# Mutating a minibinder against DNA polymerase III subunit beta

The target is bacterial DNA polymerase III subunit beta.

Target sequence: MKTISKDLLNEITRRLVAEFHPELVILFGSHAWGEPGKDSDLDLMVIVSPSDLSEYERAVRGHACLSGLGVPKDVIVKTRAEFDFFRGVRASLEYRIAERGRVLYERSPETARAELAYQGAT

Starting binder sequence: PTKEDVLDFLDFLEELDSQEKFIIAANYFSEHVLPELAKAGDGDFYRKVVRRLRSLQERKKSQ

This is the structural model for those sequences.
Amino acid sequence: MKTISKDLLNEITRRLVAEFHPELVILFGSHAWGEPGKDSDLDLMVIVSPSDLSEYERAVRGHACLSGLGVPKDVIVKTRAEFDFFRGVRASLEYRIAERGRVLYERSPETARAELAYQGAT
Amino acid sequence: PTKEDVLDFLDFLEELDSQEKFIIAANYFSEHVLPELAKAGDGDFYRKVVRRLRSLQERKKSQ
Repeated sequence: MKTISKDLLNEITRRLVAEFHPELVILFGSHAWGEPGKDSDLDLMVIVSPSDLSEYERAVRGHACLSGLGVPKDVIVKTRAEFDFFRGVRASLEYRIAERGRVLYERSPETARAELAYQGAT
Repeated sequence: PTKEDVLDFLDFLEELDSQEKFIIAANYFSEHVLPELAKAGDGDFYRKVVRRLRSLQERKKSQ
């Protein structure tokens, strides 16, 4: 996929946020820092709070959640701790994502407080 | 990755204080870093890196 439509990115982001309630969703790979070809995958990193699911189980859910969009994609779902373990290691993917990734969604402390206040106002 | 980045990863492995964390990071290195290094075509550096990784693995097993 050479060019990503804004509508496609917005839909991907919406689905991942609804599925995982993540801290971050980051686009990486050729669409973020390279020259995408027609066969290039959309590469997505989803960073979540602690989870009882294995990394494999989370990836299965991420792939399923984006089914039917008609584009090749690769979804990695890691906890903040799993991502941060490699973040400082310059030969790692996590380092590259932290340095050069395109943030599609970030949960703010303000957003989290607003959500809790709304839920508690009833 | 540069040769310096690869050596820094091996230093990171050496400094880990948990066998569980060492195994996770060593597996990551073998699956994702070593193949790219092999493609770079510097066989002498590749063998140096593999020897150091094996030495670190043996040391952690002995502890």

All structures and binding outcomes here come from computation, not experiment.

## Candidate 1

Adding Glu4Tyr, Asp8Tyr, Lys21Met and Tyr28Gly to the binder should make binding far weaker. In the starting design, our first reference, Glu4 and Asp8 form salt bridges with target Arg90. Binder Tyr28 rests against target Phe86 and Ser92 and hydrogen-bonds to Glu94 and the Leu93 backbone. Losing both charges and that ring could explain why the variant has no reliable pose.

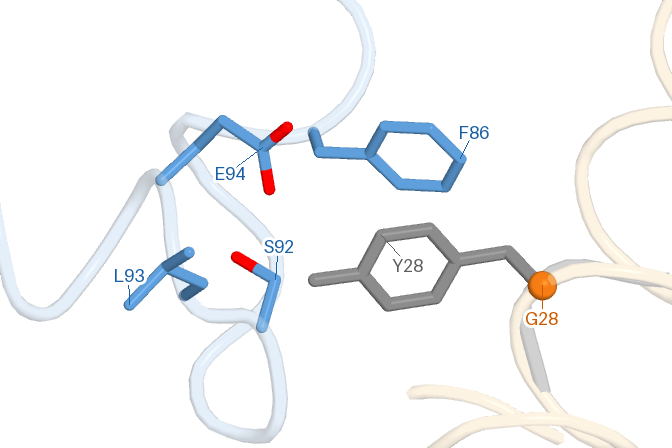
Tyr28Gly on the reference pose, with the old side chain gray, the new residue orange, and target Phe86, Ser92, Leu93 and Glu94 blue. These views use one predicted model apiece and draw its polar contacts as dashes; a bond that most other predictions lack is treated as absent in the text.

## Candidate 2

The variant carrying Asp5Ile, Leu16Phe, Ile24Gly and Tyr28Phe is predicted to be a much weaker binder than the reference. It cannot be placed with confidence. Isoleucine cannot keep Asp5's salt bridge to target Arg90, phenylalanine lacks Tyr28's hydrogen-bonding hydroxyl, and glycine may destabilize the binder's second helix. Any of these could contribute.

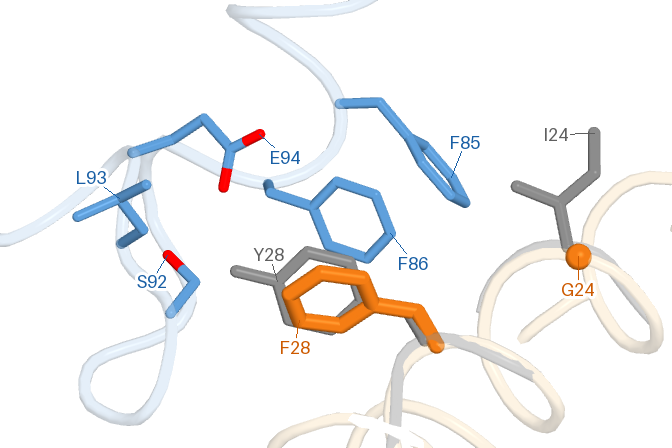
Tyr28Phe and Ile24Gly on the reference pose, with target Phe85, Phe86, Leu93 and Glu94.

## Candidate 3

With Asp5Leu, Asp8Phe, Phe12Leu and Lys21Arg present, the binder's hold is expected to loosen greatly. Both aspartates pair with target Arg90 in the reference, while binder Phe12 lies against target Phe85 and Val89. No clear pose emerges, perhaps because the mutations remove charge pairing and shrink a hydrophobic contact at once.

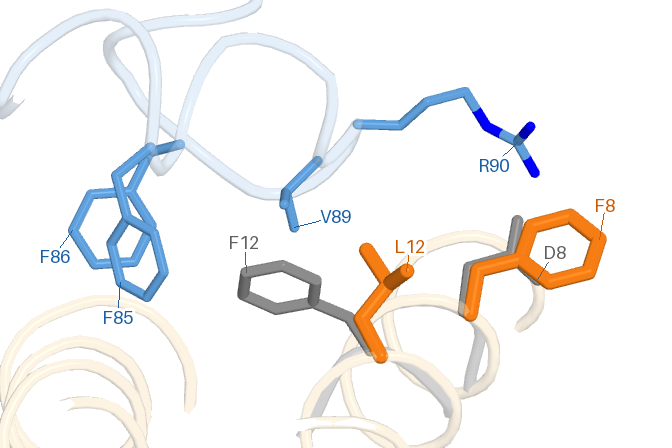
Phe12Leu and Asp8Phe on the reference pose, with target Phe85, Phe86, Val89 and Arg90.

## Candidate 4

The Leu16His, Ile24Met, Ala25Ser and Tyr28Gly mutations severely compromise predicted affinity. In the reference, binder Leu16 and Ala25 help cover target Phe85, and Ala25 also meets Phe86. Polar replacements probably suit those rings poorly, and the Tyr28 side chain is gone again. The variant's placement is uncertain.

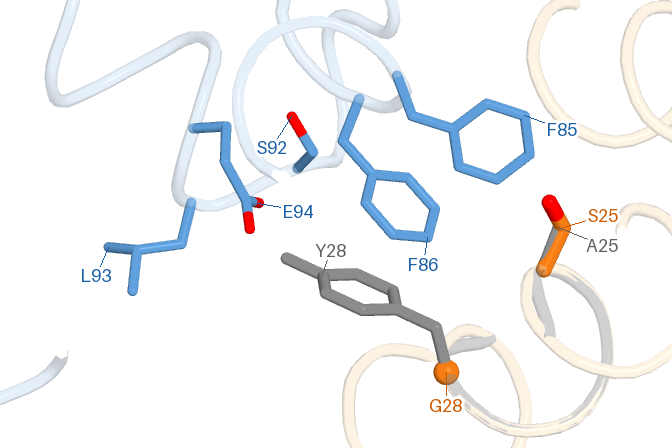
Tyr28Gly and Ala25Ser on the reference pose, with target Phe85, Phe86, Leu93 and Glu94.

## Candidate 5

Ala25Ile with Tyr28Trp is predicted to leave the binder far less able to bind. Both original residues contact target Phe86, and both replacements are larger. Crowding is a reasonable guess, though there is no trustworthy pose to confirm it. The starting design remains the reference.

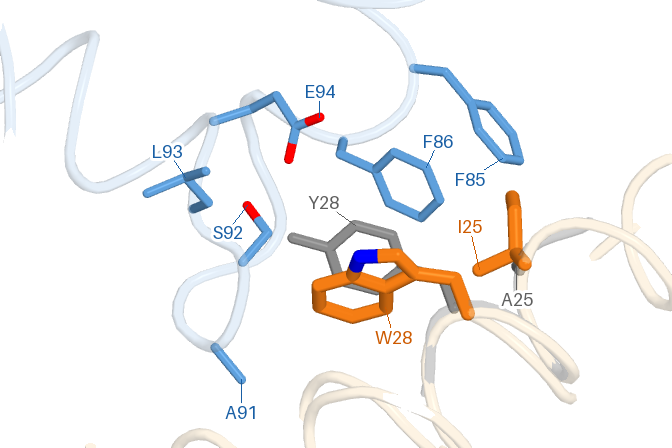
Tyr28Trp and Ala25Ile on the reference pose, with target Phe85, Phe86, Ser92 and Glu94.

## Candidate 6

Adding Glu4Asp and His32Asn should make binding tighter. The shorter Asp4 gives up the salt bridge to target Arg90 and only grazes it, while binder position 32 has no consistent target contact before or after. The contacts do not explain the gain, but they suggest that this particular salt bridge is dispensable. Both mutations enter the reference.

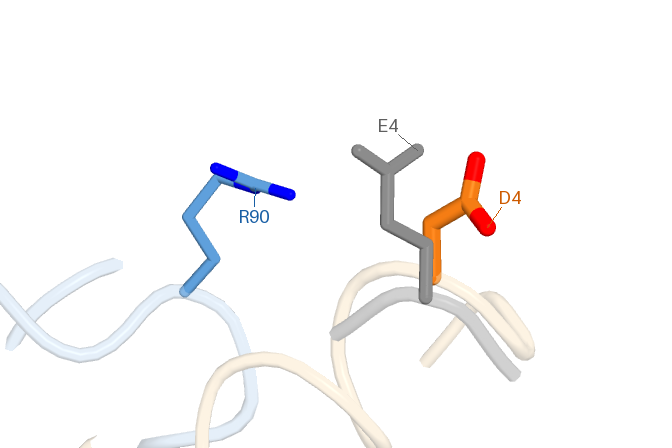
Glu4Asp beside target Arg90.

## Candidate 7

The variant with Pro1Tyr and Val33Met is modelled as a much weaker binder. In the reference, binder Pro1 sits against target Ala91, which binder Val33 just brushes. Larger side chains may not fit around this loop residue, although the variant's pose is too uncertain to tell.

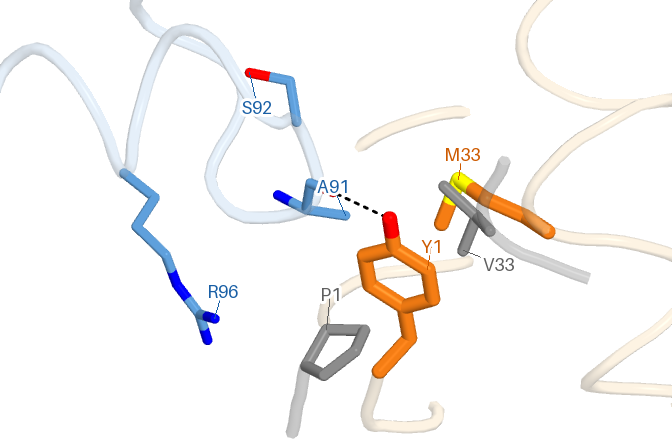
Pro1Tyr and Val33Met with target Ala91, Ser92 and Arg96.

## Candidate 8

Once Asp4Ile, Asp5Asn, Phe12Leu and Val33Ser are present, the binder's predicted hold loosens sharply. Asparagine resembles Asp5 in shape but lacks the charge for its salt bridge to target Arg90. Leucine also removes the ring that meets target Phe85 and Val89. With no dependable pose, these possible causes cannot be separated.

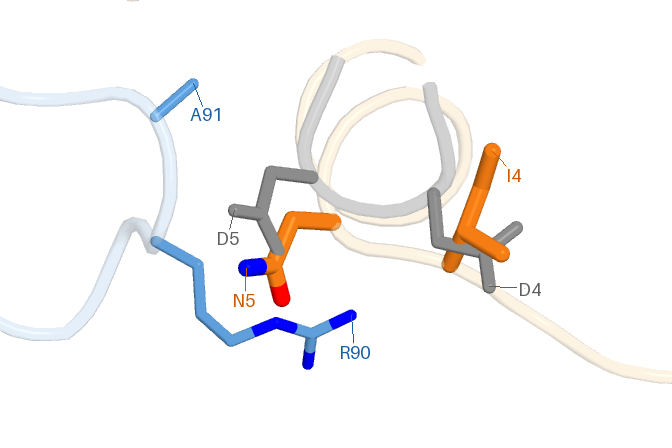
Asp5Asn and Asp4Ile on the reference pose, with target Arg90 and Ala91.

## Candidate 9

The Phe9Trp and Ile24Tyr mutations greatly reduce computed affinity. Binder Trp9 keeps Phe9's contacts with target Phe86 and Val89 but loses Ala91, as does binder Pro1. Binder Tyr24 gains packing against target Phe85 and Phe86 and a hydrogen bond to Glu55. New contacts need not improve a design, and here they may come at the expense of the fit around Ala91.

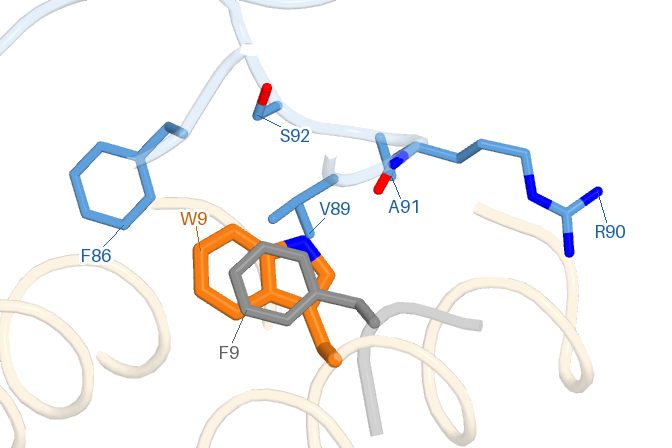
Phe9Trp with target Phe86, Val89, Arg90, Ala91 and Ser92.

## Candidate 10

Asp8Gln with Tyr28Glu is expected to leave the binder better able to bind. Binder Gln8 still lies against target Arg90, but trades the salt bridge for hydrogen bonds to the backbone of Gly88 and Arg90. Binder Glu28 retains the contact with target Phe86 and the hydrogen bond to the Leu93 backbone, although it loses the bond to Glu94 and brings a like charge near it.

Elsewhere, binder Phe9, Ile24 and Val33 gain packing against target Ser92, Phe86 and Ala91, respectively. Backbone bonding and a closer fit may outweigh the repulsion, but neither mutation can be credited alone. Both are carried forward.

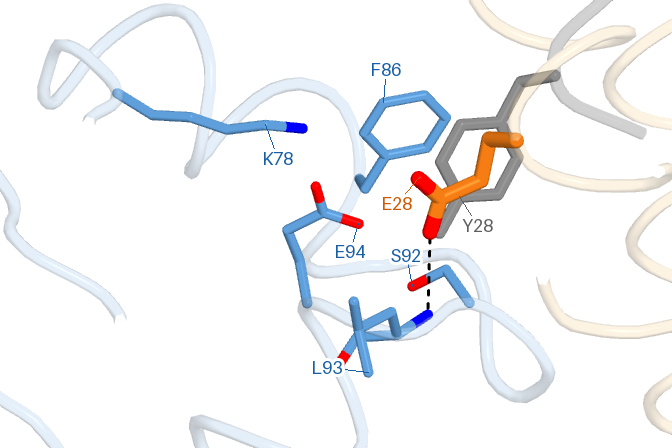
Tyr28Glu with target Lys78, Phe86, Ser92, Leu93 and Glu94.

## Candidate 11

Adding Phe9Trp and Leu16Val should make binding weaker. Both positions keep their target partners, and the losses appear elsewhere. Binder Pro1 and Val33 come away from target Ala91, and binder Glu36 loses its salt bridge to target Arg96. As in candidate 9, the bulkier tryptophan may be shifting neighboring parts of the interface.

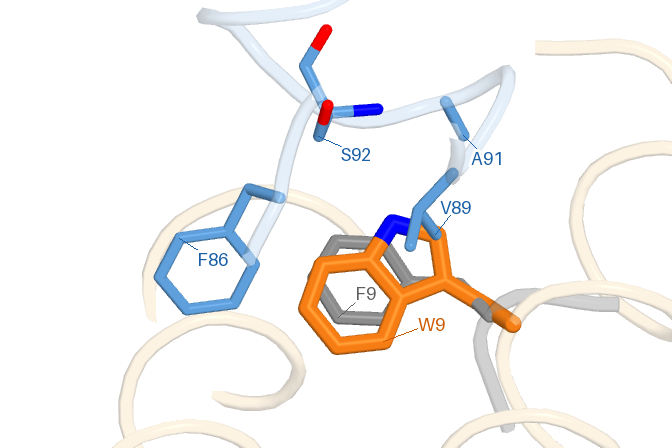
Phe9Trp with target Phe86, Val89, Ala91 and Ser92.

## Candidate 12

With Phe12Tyr and Ile24Trp, the design is a far weaker binder in the prediction, and its pose is unresolved. Binder Phe12 contacts target Phe85, Phe86 and Val89 in the reference, a nonpolar patch where burying a hydroxyl could be costly. Tryptophan may also be too large for Ile24's place beside target Phe86.

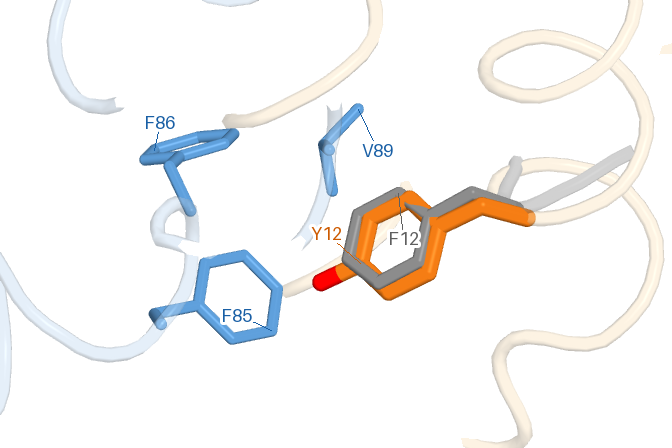
Phe12Tyr on the reference pose, with target Phe85, Phe86 and Val89.

## Candidate 13

With Gln8Glu, Phe9Glu, Glu28Asp and Val33Phe in place, the binder's hold should loosen drastically. No convincing pose is found. Phe9Glu puts a charge where a ring meets target Phe86, Val89, Ala91 and Ser92, which is probably unfavorable. The binder's shorter Asp28 may also fail to reach the backbone of target Leu93.

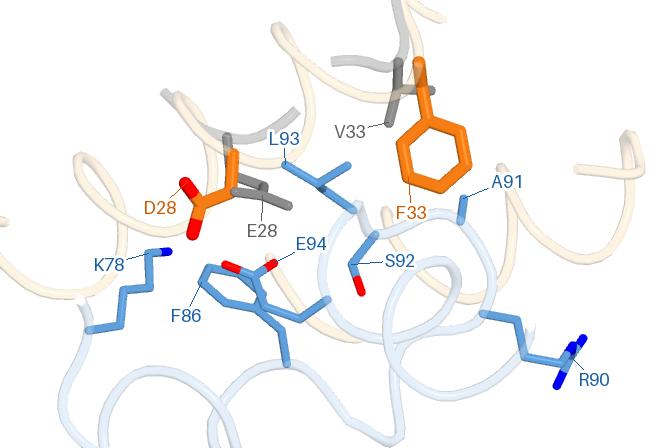
Glu28Asp and Val33Phe on the reference pose, with target Lys78, Phe86, Ala91 and Leu93.

## Candidate 14

The Pro1Met, Gln19Lys, Lys39Ala and Ser62Ala mutations boost predicted affinity. Binder Met1 touches target Ala91 as proline does, and the other positions make no lasting target contact, so their contacts leave the gain unexplained. Alanine may stabilize the binder's helices, but that is conjecture. All four mutations join the reference.

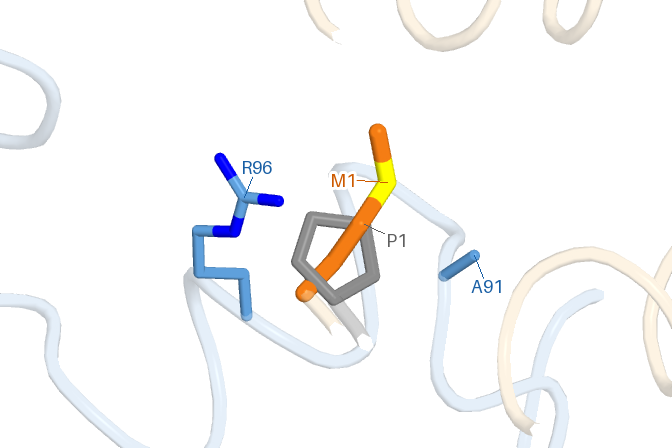
Pro1Met with target Ala91 and Arg96.

## Candidate 15

Asp5Ile with Phe9Trp is predicted to leave the binder much less able to bind. Isoleucine removes the charge that pairs with target Arg90, while tryptophan enlarges a side chain already fitted against target Phe86, Val89, Ala91 and Ser92. The pose is unreliable, and either mutation could be responsible.

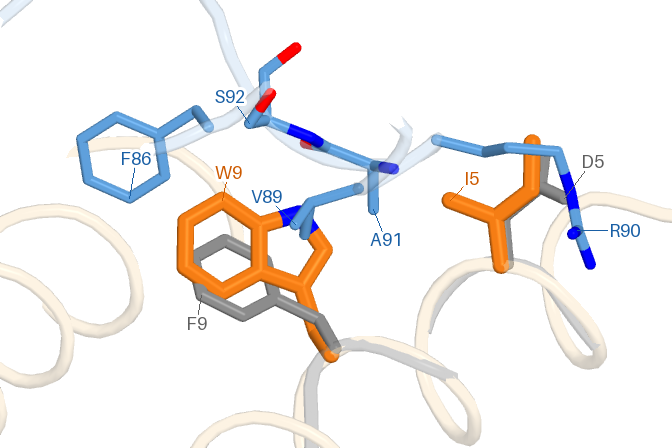
Phe9Trp and Asp5Ile on the reference pose, with target Phe86, Val89, Arg90 and Ala91.

## Candidate 16

Adding Asp5Ile and Glu28Phe should make binding far weaker. In the current reference, binder Glu28 forms a salt bridge with target Lys78 as well as its hydrogen bond to the Leu93 backbone. Phenylalanine can make neither. Binder Asp5 is lost too, so the uncertain pose cannot be blamed on position 28 alone.

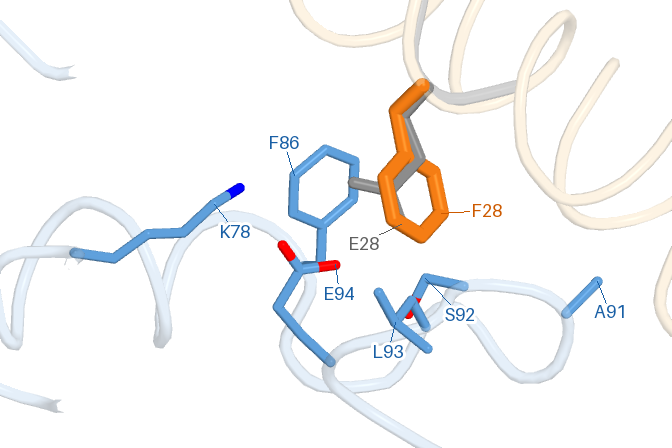
Glu28Phe on the reference pose, with target Lys78, Phe86, Leu93 and Glu94.

## Candidate 17

The variant bearing Phe12Tyr and Asn32Asp is computed to be a much weaker binder, with no settled pose. Binder Asn32 only skims target Leu93, so suspicion again falls on a hydroxyl facing target Phe85, Phe86 and Val89. However, a new negative charge near binder Glu28 and Glu36 could also matter.

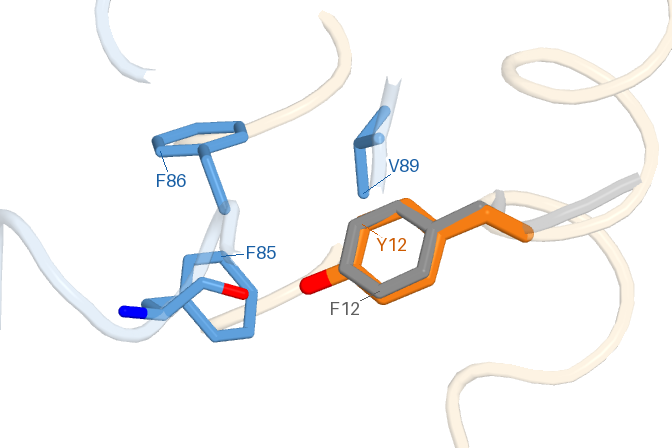
Phe12Tyr on the reference pose, with target Phe85, Phe86 and Val89.

## Candidate 18

When Asp5Gln, Gln8Val, Val33Tyr and Glu36Trp are present, the binder's hold is expected to loosen greatly. These mutations remove the acids that pair with target Arg90 and Arg96, along with the amide that bonds to the target backbone, and add bulk near target Ala91. Together these may explain the lack of a credible pose. The reference is unchanged.

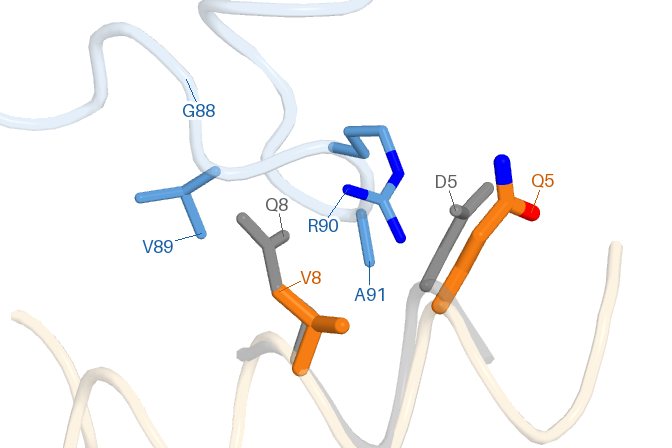
Asp5Gln and Gln8Val on the reference pose, with target Gly88, Val89, Arg90 and Ala91.

## The final design and what the target favors

Candidate 14 is the best design overall, with a confidently modelled interface and far better predicted binding than the start. It carries Pro1Met, Glu4Asp, Asp8Gln, Gln19Lys, Tyr28Glu, His32Asn, Lys39Ala and Ser62Ala.

Final binder sequence: MTKDDVLQFLDFLEELDSKEKFIIAANEFSENVLPELAAAGDGDFYRKVVRRLRSLQERKKAQ

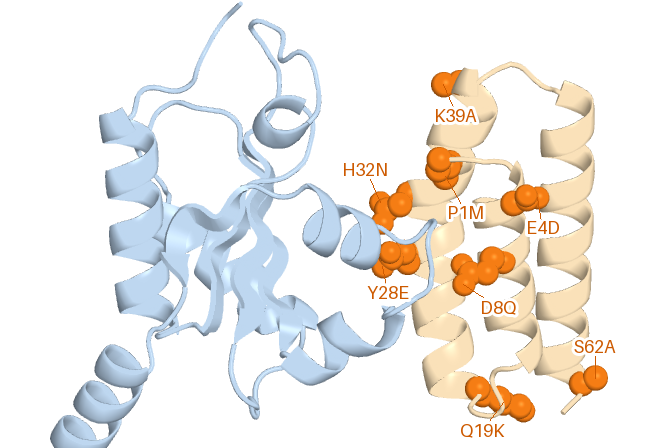
The final complex, with the target pale blue, the binder pale orange and side chains that differ from the start as orange spheres.

The predictions favor a closely fitted nonpolar surface over target Phe85, Phe86, Val89 and Ala91. Binder Phe9 and Phe12 form its center. Binder Leu16, Lys21 and the small Ala25 cover target Phe85, while binder Met1 and Val33 meet target Ala91.

Around this patch, the favored side chains are polar. On the binder, Asp5 pairs with target Arg90, Gln8 hydrogen-bonds to the backbone of target Gly88 and Arg90, and Glu36 pairs with target Arg96. Binder position 28 need not be aromatic, since glutamate keeps contact with target Phe86 and the Leu93 backbone while reaching Lys78.

Because every candidate combines mutations, advice on single positions is an inference. With that caution, the predictions favor keeping the acid at binder position 5 and avoiding tryptophan or glutamate at 9, tyrosine or leucine at 12, and glycine, aspartate, phenylalanine or tryptophan at 28. They also favor leaving positions 24, 25 and 33 without added bulk.